# Reshaping a minibinder for plant MinD

The surface this binder covers lies toward the C-terminal end of the putative septum site-determining protein MinD from land plants (Embryophyta). It spans a helix and the neighbouring strand and loops, mixing nonpolar side chains with charged ones. The binder is a helical protein of 68 residues. Every structure and binding effect described here is computed, and none is measured in a laboratory.

Target sequence: MISLQPFPNSFNTQKHHHPKNKPKTSTTAIKSLLQYNRKPQLAGDTPRVVVITSGKGGVGKTTTTANVGLSLARLGLSVVAVDADVGLRNLDLLLGLENRVNYTLVEVLNGDCRLDQALVRDKRWSNFELLCISKPRSKLPIGFGGKALVWLVEALKDRQEGCPDFILIDCPAGIDAGFITAITPANEAVLVTTPDITSLRDADRVTGLLECDGIRDIKMIVNRVRTDMIKGEDMMSVLDVQEMLGLALLGVIPEDSEVIRSTNRGFPLVLNKPPTLAGLAFEQAAWRLVEQDSMQAVMMEEEPKKRGWFSFFGG

Starting binder: NEFVDVIVLQLRVYAFDGTEEQKKEAQEYIELYRENEDELSDEEFIDEYREFYKKRIIRRLLDDDDDD

Here is the predicted structure of the unmutated complex.
């Protein structure tokens, strides 16, 4: 094998690598891209408030929130990840931050602390903050609901450090009152599913509820994909999933045993060295979330969602 | 090779709603990786795909800056 010589297009990369000793930082390049895509009058004003949801538990929703969020942060974007799954608190565990959550949104709303005191940072990364809704096993105040999350979004917009680029809300699985609370402040959704019929039926129901609440920008991540099983026709293809749901595809995450190891260590998968395929897939999904600006929302406004061909001719 | 299959799937995701140029690029890489499936280690395929992805991002950013 002499070379995996790239196609002729890659020959052009030599033109913009004149000085090897002065590479652009990824942070600077990404902020330039954001400023180019963030015209004052365009849709996609900051913060982009994205709810991460699923039709059922066990599909990798919280893992997706952590790893997409950190991938966005590694691109130089400011991210606040909100753990709105108040039953069992998992996002802090996945991030290895469970012992650093001293204050939550409940304490902020009670006047016990400032919002900046409830935001959890870590030296393992930059541009990424965790906010938990409540402490483990604590009861939410009477009347806590979507208005509290709307308040949180507005408070984050007006903070001294500046408006975050993204607020990611880790939503409880299913379609109950916790789901309704979590989606209230969101203007975008990422639906996490797996390639099986029962998961897709649950995902379709969640999609309908998101649309009823006025969220039309819905993208999907298909998780735990096994290419060997798709080749053997033991698993639905990603195209089959897309035809059934009619949602824009954000990413495809392969089944990867490193996900479990990451969870057990409290060390986010996307930080692994060397890289894993799931880590690469989360990075690509984050890139696609940034690159899929207002164009995706416009295309969805032009077409009814319920047709299987929509994904092919979304305009 | 299972790694190649997964990388091919990621290239299809890259091309899914991409331009015709991006779809052509992805297809050419898919064919290249299939033809060389037995010649590279898993780490080498991951490195090649990561460079493919990084190069496309850098190219887009530089086209906004200096190339026009």

Each design is built on the best one so far, called the reference, and compared with it. The substitutions are always in the binder.

## Glu2 to His, Val6 to Tyr, Asp17 to Tyr

With these three substitutions, predicted binding weakens sharply, and the binder finds no reliable position on the target. In the reference, Val6 rests against the target's Pro254 and Leu277, Asp17 forms a salt bridge with its Arg288, and Glu2 has no lasting contact. Crowding at position 6 or the loss of that bridge could be responsible.

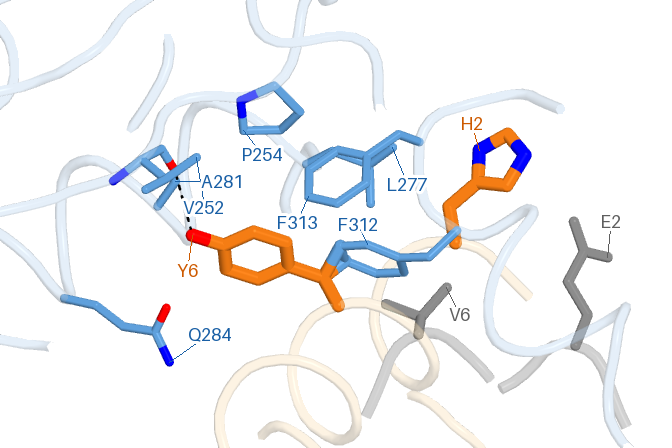
Val6 to Tyr and Glu2 to His near target Pro254 and Leu277, with old side chains gray, new ones orange and target residues blue. Each close-up shows one of several predicted models, with close polar atoms joined by dashes; only those that persist from model to model count as bonds in the text.

## Ile58 to Val

The computed outcome for Ile58 to Val is a wash, so the reference stays. Neither side chain holds a contact with the target. As the pose shifts, binder Leu61 gains the target's Val290 while binder Arg60 leaves its Glu291.

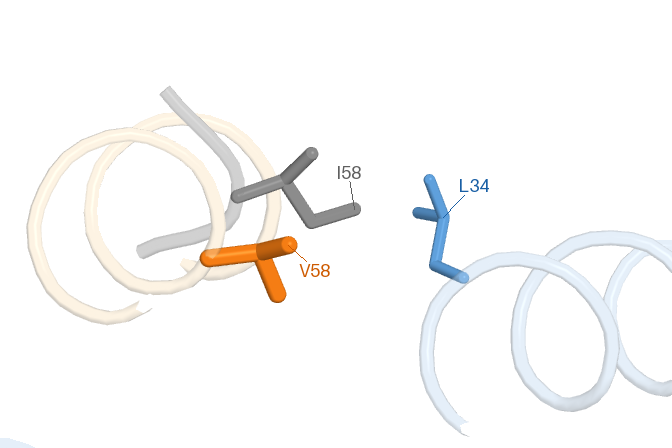
Ile58 to Val near target Leu34, with the old binder overlaid on the new pose.

## Glu25 to Val, Tyr49 to Leu, Arg56 to Lys

Carrying these substitutions, the binder is probably much weaker than the reference, and its placement becomes uncertain. Tyr49 is the likeliest cause: it lies against the target's Leu280 and hydrogen bonds to its Gln284, a bond leucine cannot supply. Glu25 only grazes the target and Arg56 has no regular partner, though neither is ruled out.

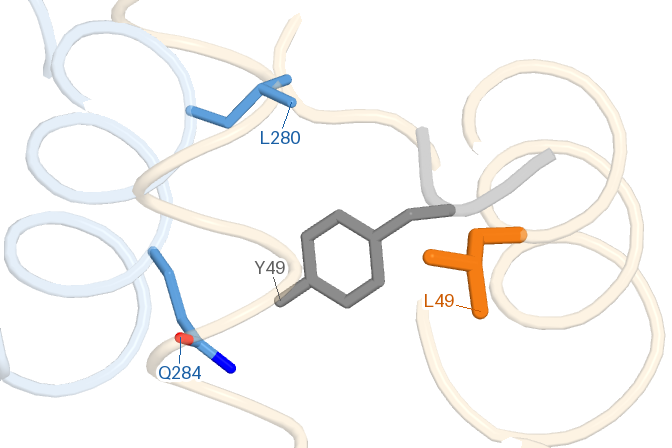
Tyr49 to Leu beside target Leu280 and Gln284, overlaid on the earlier pose.

## Gln10 to Leu

The Gln10 to Leu variant is predicted to bind the target better, and it becomes the reference. Glutamine touches the target's Ala281 and hydrogen bonds to the backbone of its Val252. Leucine gives up that bond but nestles against target Leu280, Ala281 and Gln284, keeping the binder's backbone hydrogen bond to Gln284. Nonpolar packing appears to be worth more here than the polar link.

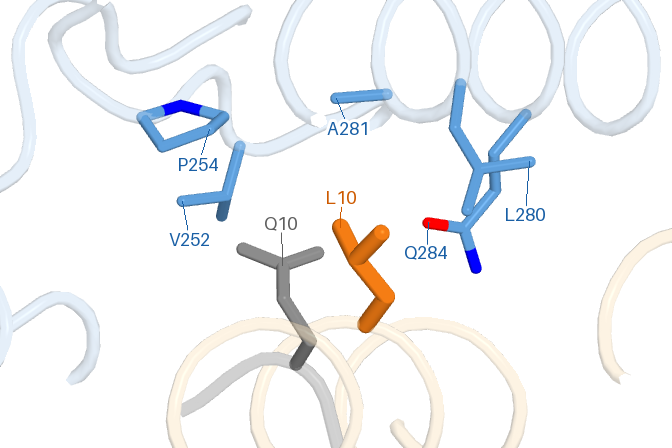
Gln10 to Leu among target Val252, Leu280, Ala281 and Gln284.

## Asp17 to Tyr

If Asp17 to Tyr is introduced alone, the predicted verdict is severe impairment, with no dependable pose. Tyrosine lacks the negative charge that pairs with the target's Arg288, which suggests that this salt bridge helps anchor the binder. This substitution could by itself explain the first design's result.

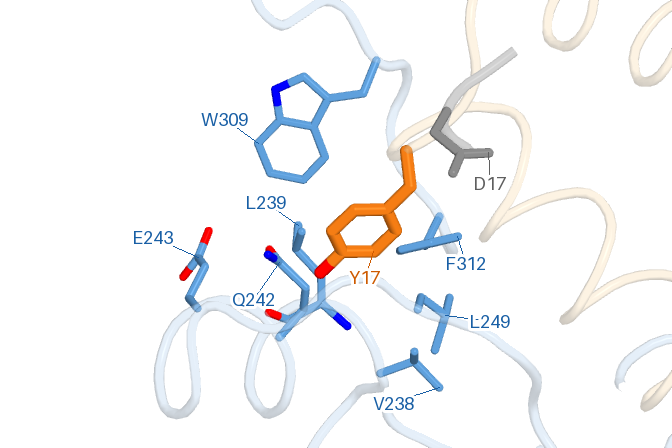
Asp17 to Tyr near target Leu239, Gln242 and Leu249, overlaid on the earlier pose.

## Glu28 to Ser

With Glu28 to Ser, modelled binding holds steady and the reference is kept. The pose moves, but neither residue engages the target consistently, so the charge seems dispensable.

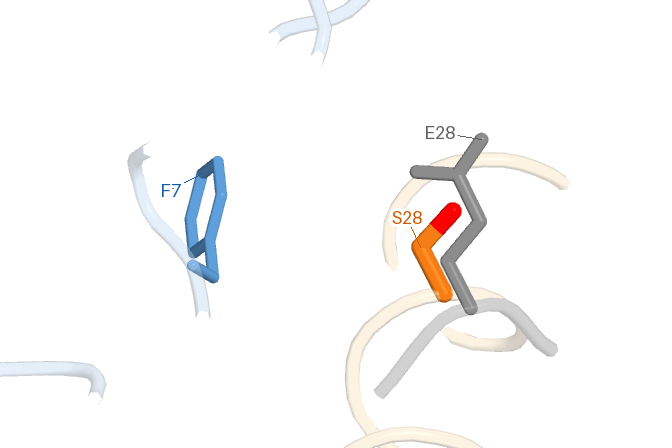
Glu28 to Ser near target Phe7.

## Lys55 to Leu

The predicted outcome for Lys55 to Leu is a loss. Lysine leans on Ile30 in the target's N-terminal stretch, whereas leucine only brushes its Pro23. Binder Ile46 also slips off the target's Thr276. Lysine's longer reach may matter, although these peripheral contacts offer only a partial explanation.

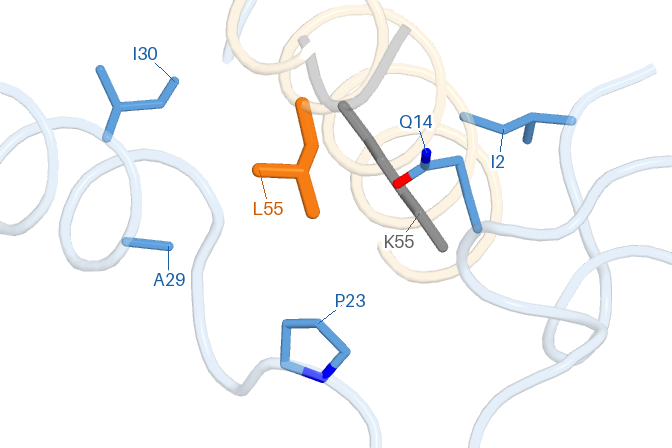
Lys55 to Leu near target Pro23 and Ile30.

## Glu28 to Tyr, Arg60 to Val, Leu61 to Phe

Carrying this trio, the binder is expected to be far weaker, and it docks in a different pose. Arg60 rests on the target's Glu291, a contact the short valine does not make. Position 61 exchanges the target's Pro40 for its Ile30, and position 28 still has no partner. No single substitution can be blamed.

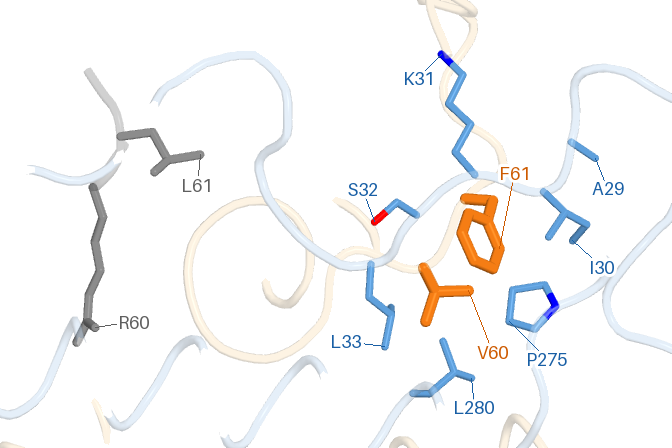
Leu61 to Phe and Arg60 to Val with target Ile30, Pro275 and Leu280, the old binder overlaid on the new pose.

## Phe3 to Ile, Leu9 to Phe, Tyr49 to Ser

This variant is predicted to bind the target much worse, and it cannot be placed with confidence. In the reference, Phe3 covers target Leu277, Leu9 meets target Val252, and Tyr49 engages target Leu280 and Gln284. Both designs that replace Tyr49 fare badly, hinting that its ring matters, though each includes other substitutions.

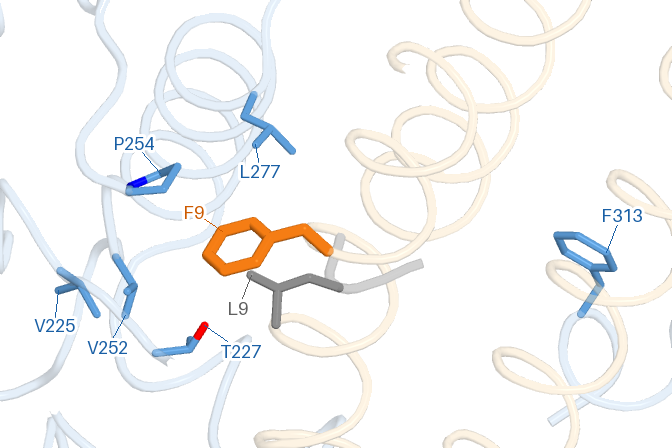
Leu9 to Phe near target Val225, Thr227 and Val252.

## Leu10 to Tyr

If Leu10 to Tyr is introduced, the computed verdict is heavy impairment. Tyrosine keeps the target's Leu280 and Ala281, reaches its Pro254 and Leu277, and hydrogen bonds to the backbone of that Leu277. Yet the binder shifts: its Ile46 leaves target Thr276, and its Tyr53 loses a hydrogen bond to target Glu291. The ring is probably too large, gaining local contacts at the expense of the overall fit.

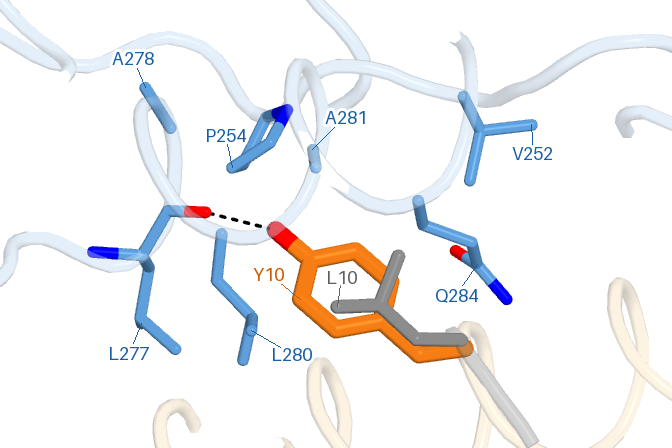
Leu10 to Tyr among target Pro254, Leu277, Leu280 and Ala281.

## Leu9 to Phe, Arg50 to Tyr

With this pair, predicted binding improves, and the design becomes the reference. Phe9 keeps leucine's contact with the target's Val252 and extends to its Ile230 and Met235, nonpolar partners that suit an aromatic ring. Tyr50 replaces arginine's salt bridge to target Glu283 with a hydrogen bond, stays on target Pro275, and trades target Trp287 for Leu280.

Either substitution may drive the gain, which comes despite binder Asp5 losing its salt bridge to target Lys231. Phe9 is evidently tolerated here, shifting suspicion in its earlier design toward Ile3 and Ser49.

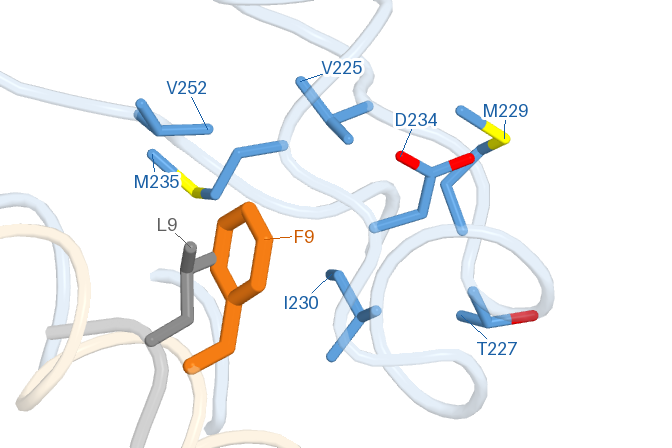
Leu9 to Phe beside target Ile230, Met235 and Val252.

## Arg34 to Met, Leu40 to Glu

The modelled outcome for these substitutions is a large loss, with no well-defined pose. Arg34 forms a salt bridge with the target's Glu233 that neutral methionine cannot maintain. Leu40 sits in a binder loop with no stable target contact, but a charge there might disturb the binder's own fold.

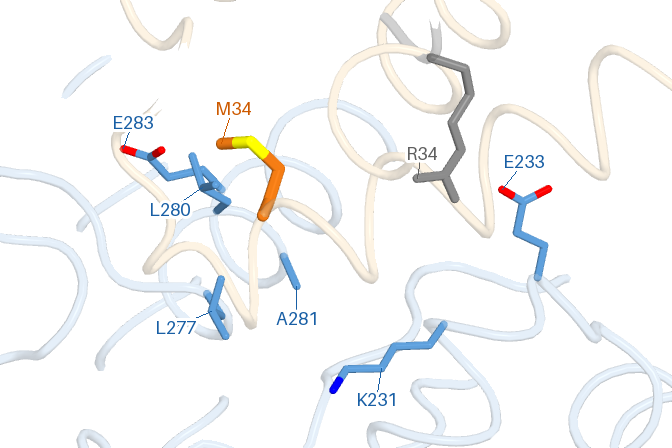
Arg34 to Met with target Lys231 and Glu233, overlaid on the earlier pose.

## Tyr14 to Arg, Phe16 to Asn, Glu51 to Gln

Carrying these three, the binder is probably far weaker, and its position is unresolved. Phe16 sits against the target's Met235, Leu239, Gln242 and Leu249, a mostly greasy patch that a small polar asparagine would cover poorly. Tyr14 only skims target Gln284 and Arg288, but arginine there could add repulsion. Glu51 has no persistent contact.

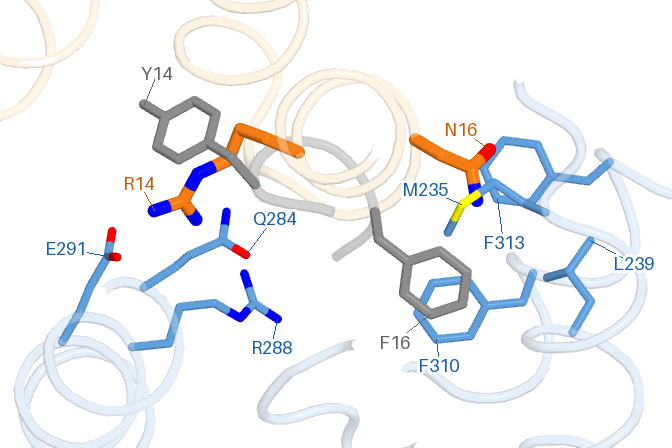
Phe16 to Asn and Tyr14 to Arg near target Met235, Leu239 and Arg288, overlaid on the earlier pose.

## Phe3 to Tyr, Leu62 to Phe, Asp68 to Leu

This variant is predicted to bind the target better and takes over as the reference. Tyr3 stays on the target's Leu277 and Leu280 while adding a hydrogen bond to the backbone of its Pro275. Where Leu62 has no firm contact, Phe62 lies along target Arg38, Lys39 and Pro40, with a backbone hydrogen bond to Arg38. Position 68 remains uninvolved.

Nearby, binder Ile57 gains target Leu75, and binder Leu61 meets target Pro40 and bonds backbone to backbone with Gln41. Both ends of the interface look better secured, but the credit cannot be divided among the substitutions.

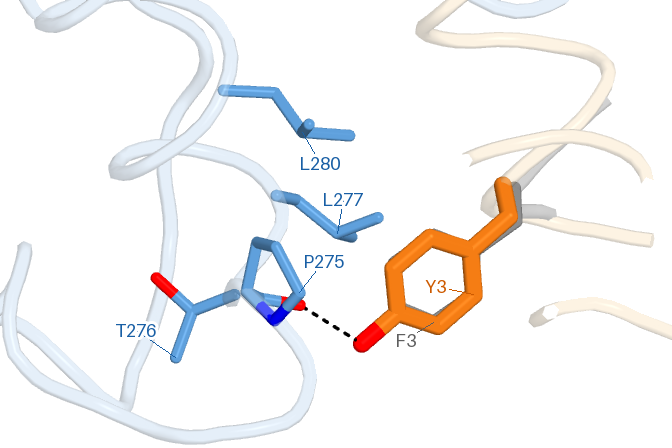
Phe3 to Tyr beside target Pro275, Leu277 and Leu280, with the old binder overlaid on the new pose.

## Tyr53 to Gln

If Tyr53 to Gln is introduced, the predicted verdict is impairment. Tyrosine spans the target's Gln284 and Trp287, while glutamine retains only Trp287. A broad aromatic face seems to cover this part of the target helix better than a slim polar chain.

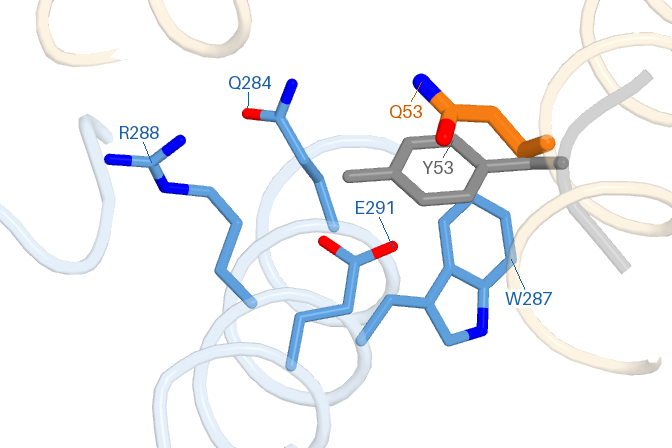
Tyr53 to Gln beside target Gln284 and Trp287.

## Arg12 to Lys, Phe16 to Leu, Tyr53 to Gln

With these substitutions, computed binding weakens. Lys12 loses arginine's salt bridge to the target's Glu233 and scarcely reaches its Met235. Leu16 keeps target Met235 and Leu239 but gives up Val238, Gln242 and Leu249, and Gln53 again holds only target Trp287. Because Tyr53 to Gln is unfavorable alone, the cost of the other two is uncertain.

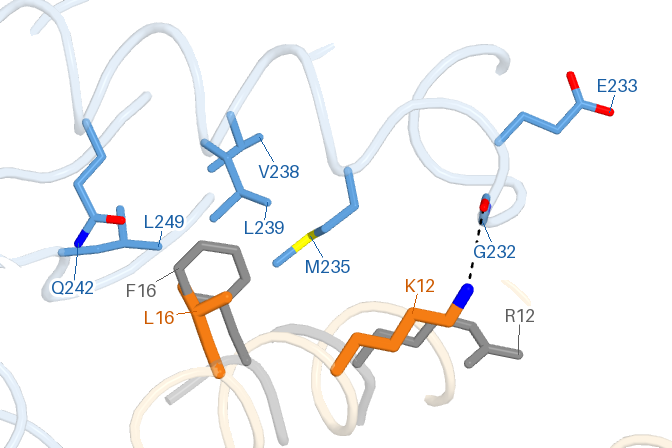
Phe16 to Leu and Arg12 to Lys near target Glu233, Met235, Leu239 and Leu249.

## Val13 to Ala, Glu48 to Lys, Tyr50 to Phe

The predicted outcome for this combination is a steep loss, leaving no trustworthy pose. Val13 fits against the target's Val252, Gln284 and Arg288, where alanine would likely leave a gap. Phenylalanine lacks the hydroxyl that Tyr50 offers target Glu283. Glu48 has no settled target contact, though reversing its charge may also contribute.

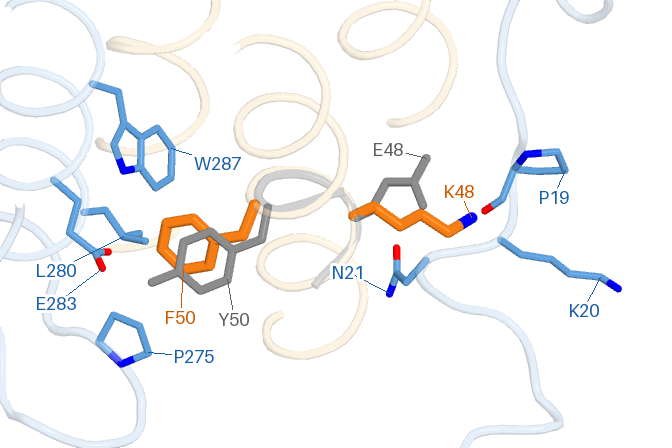
Tyr50 to Phe and Glu48 to Lys with target Pro275, Glu283 and Trp287, overlaid on the earlier pose.

## The resulting binder

The best design carries Phe3 to Tyr, Leu9 to Phe, Gln10 to Leu, Arg50 to Tyr, Leu62 to Phe and Asp68 to Leu. It is predicted to bind far better than the starting binder, with a confidently modelled interface.

Final binder: NEYVDVIVFLLRVYAFDGTEEQKKEAQEYIELYRENEDELSDEEFIDEYYEFYKKRIIRRLFDDDDDL

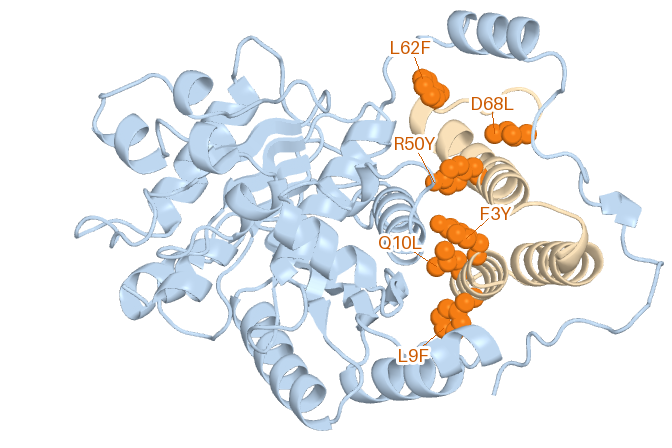
The whole final complex, with the target pale blue, the binder pale orange and side chains that differ from the start as orange spheres.

## What this target wants

The predictions favor a well-fitted nonpolar center with polar anchors around it. Single substitutions give the clearest guidance: a medium-sized hydrophobe at binder position 10 against target Leu280 and Ala281, an acidic residue at 17 facing target Arg288, and an aromatic ring at 53 over target Gln284 and Trp287. Lysine is also preferred to leucine at 55.

Evidence from combined substitutions is less certain. It favors phenylalanines at binder positions 9 and 16 around the target's Met235, valine at 13, and tyrosines at 3, 49 and 50 around its Leu280. Binder arginines 12 and 34 suit target Glu233, while Arg60 meets target Glu291, and Leu61 and Phe62 hold the target loop around Pro40.

The predictions argue against a bulky ring at binder position 10, removing the charges that face target Arg288 and Glu233, and shrinking the aromatic residues at the interface. The lone substitutions at binder positions 28 and 58, which make no lasting target contact, bring little predicted change.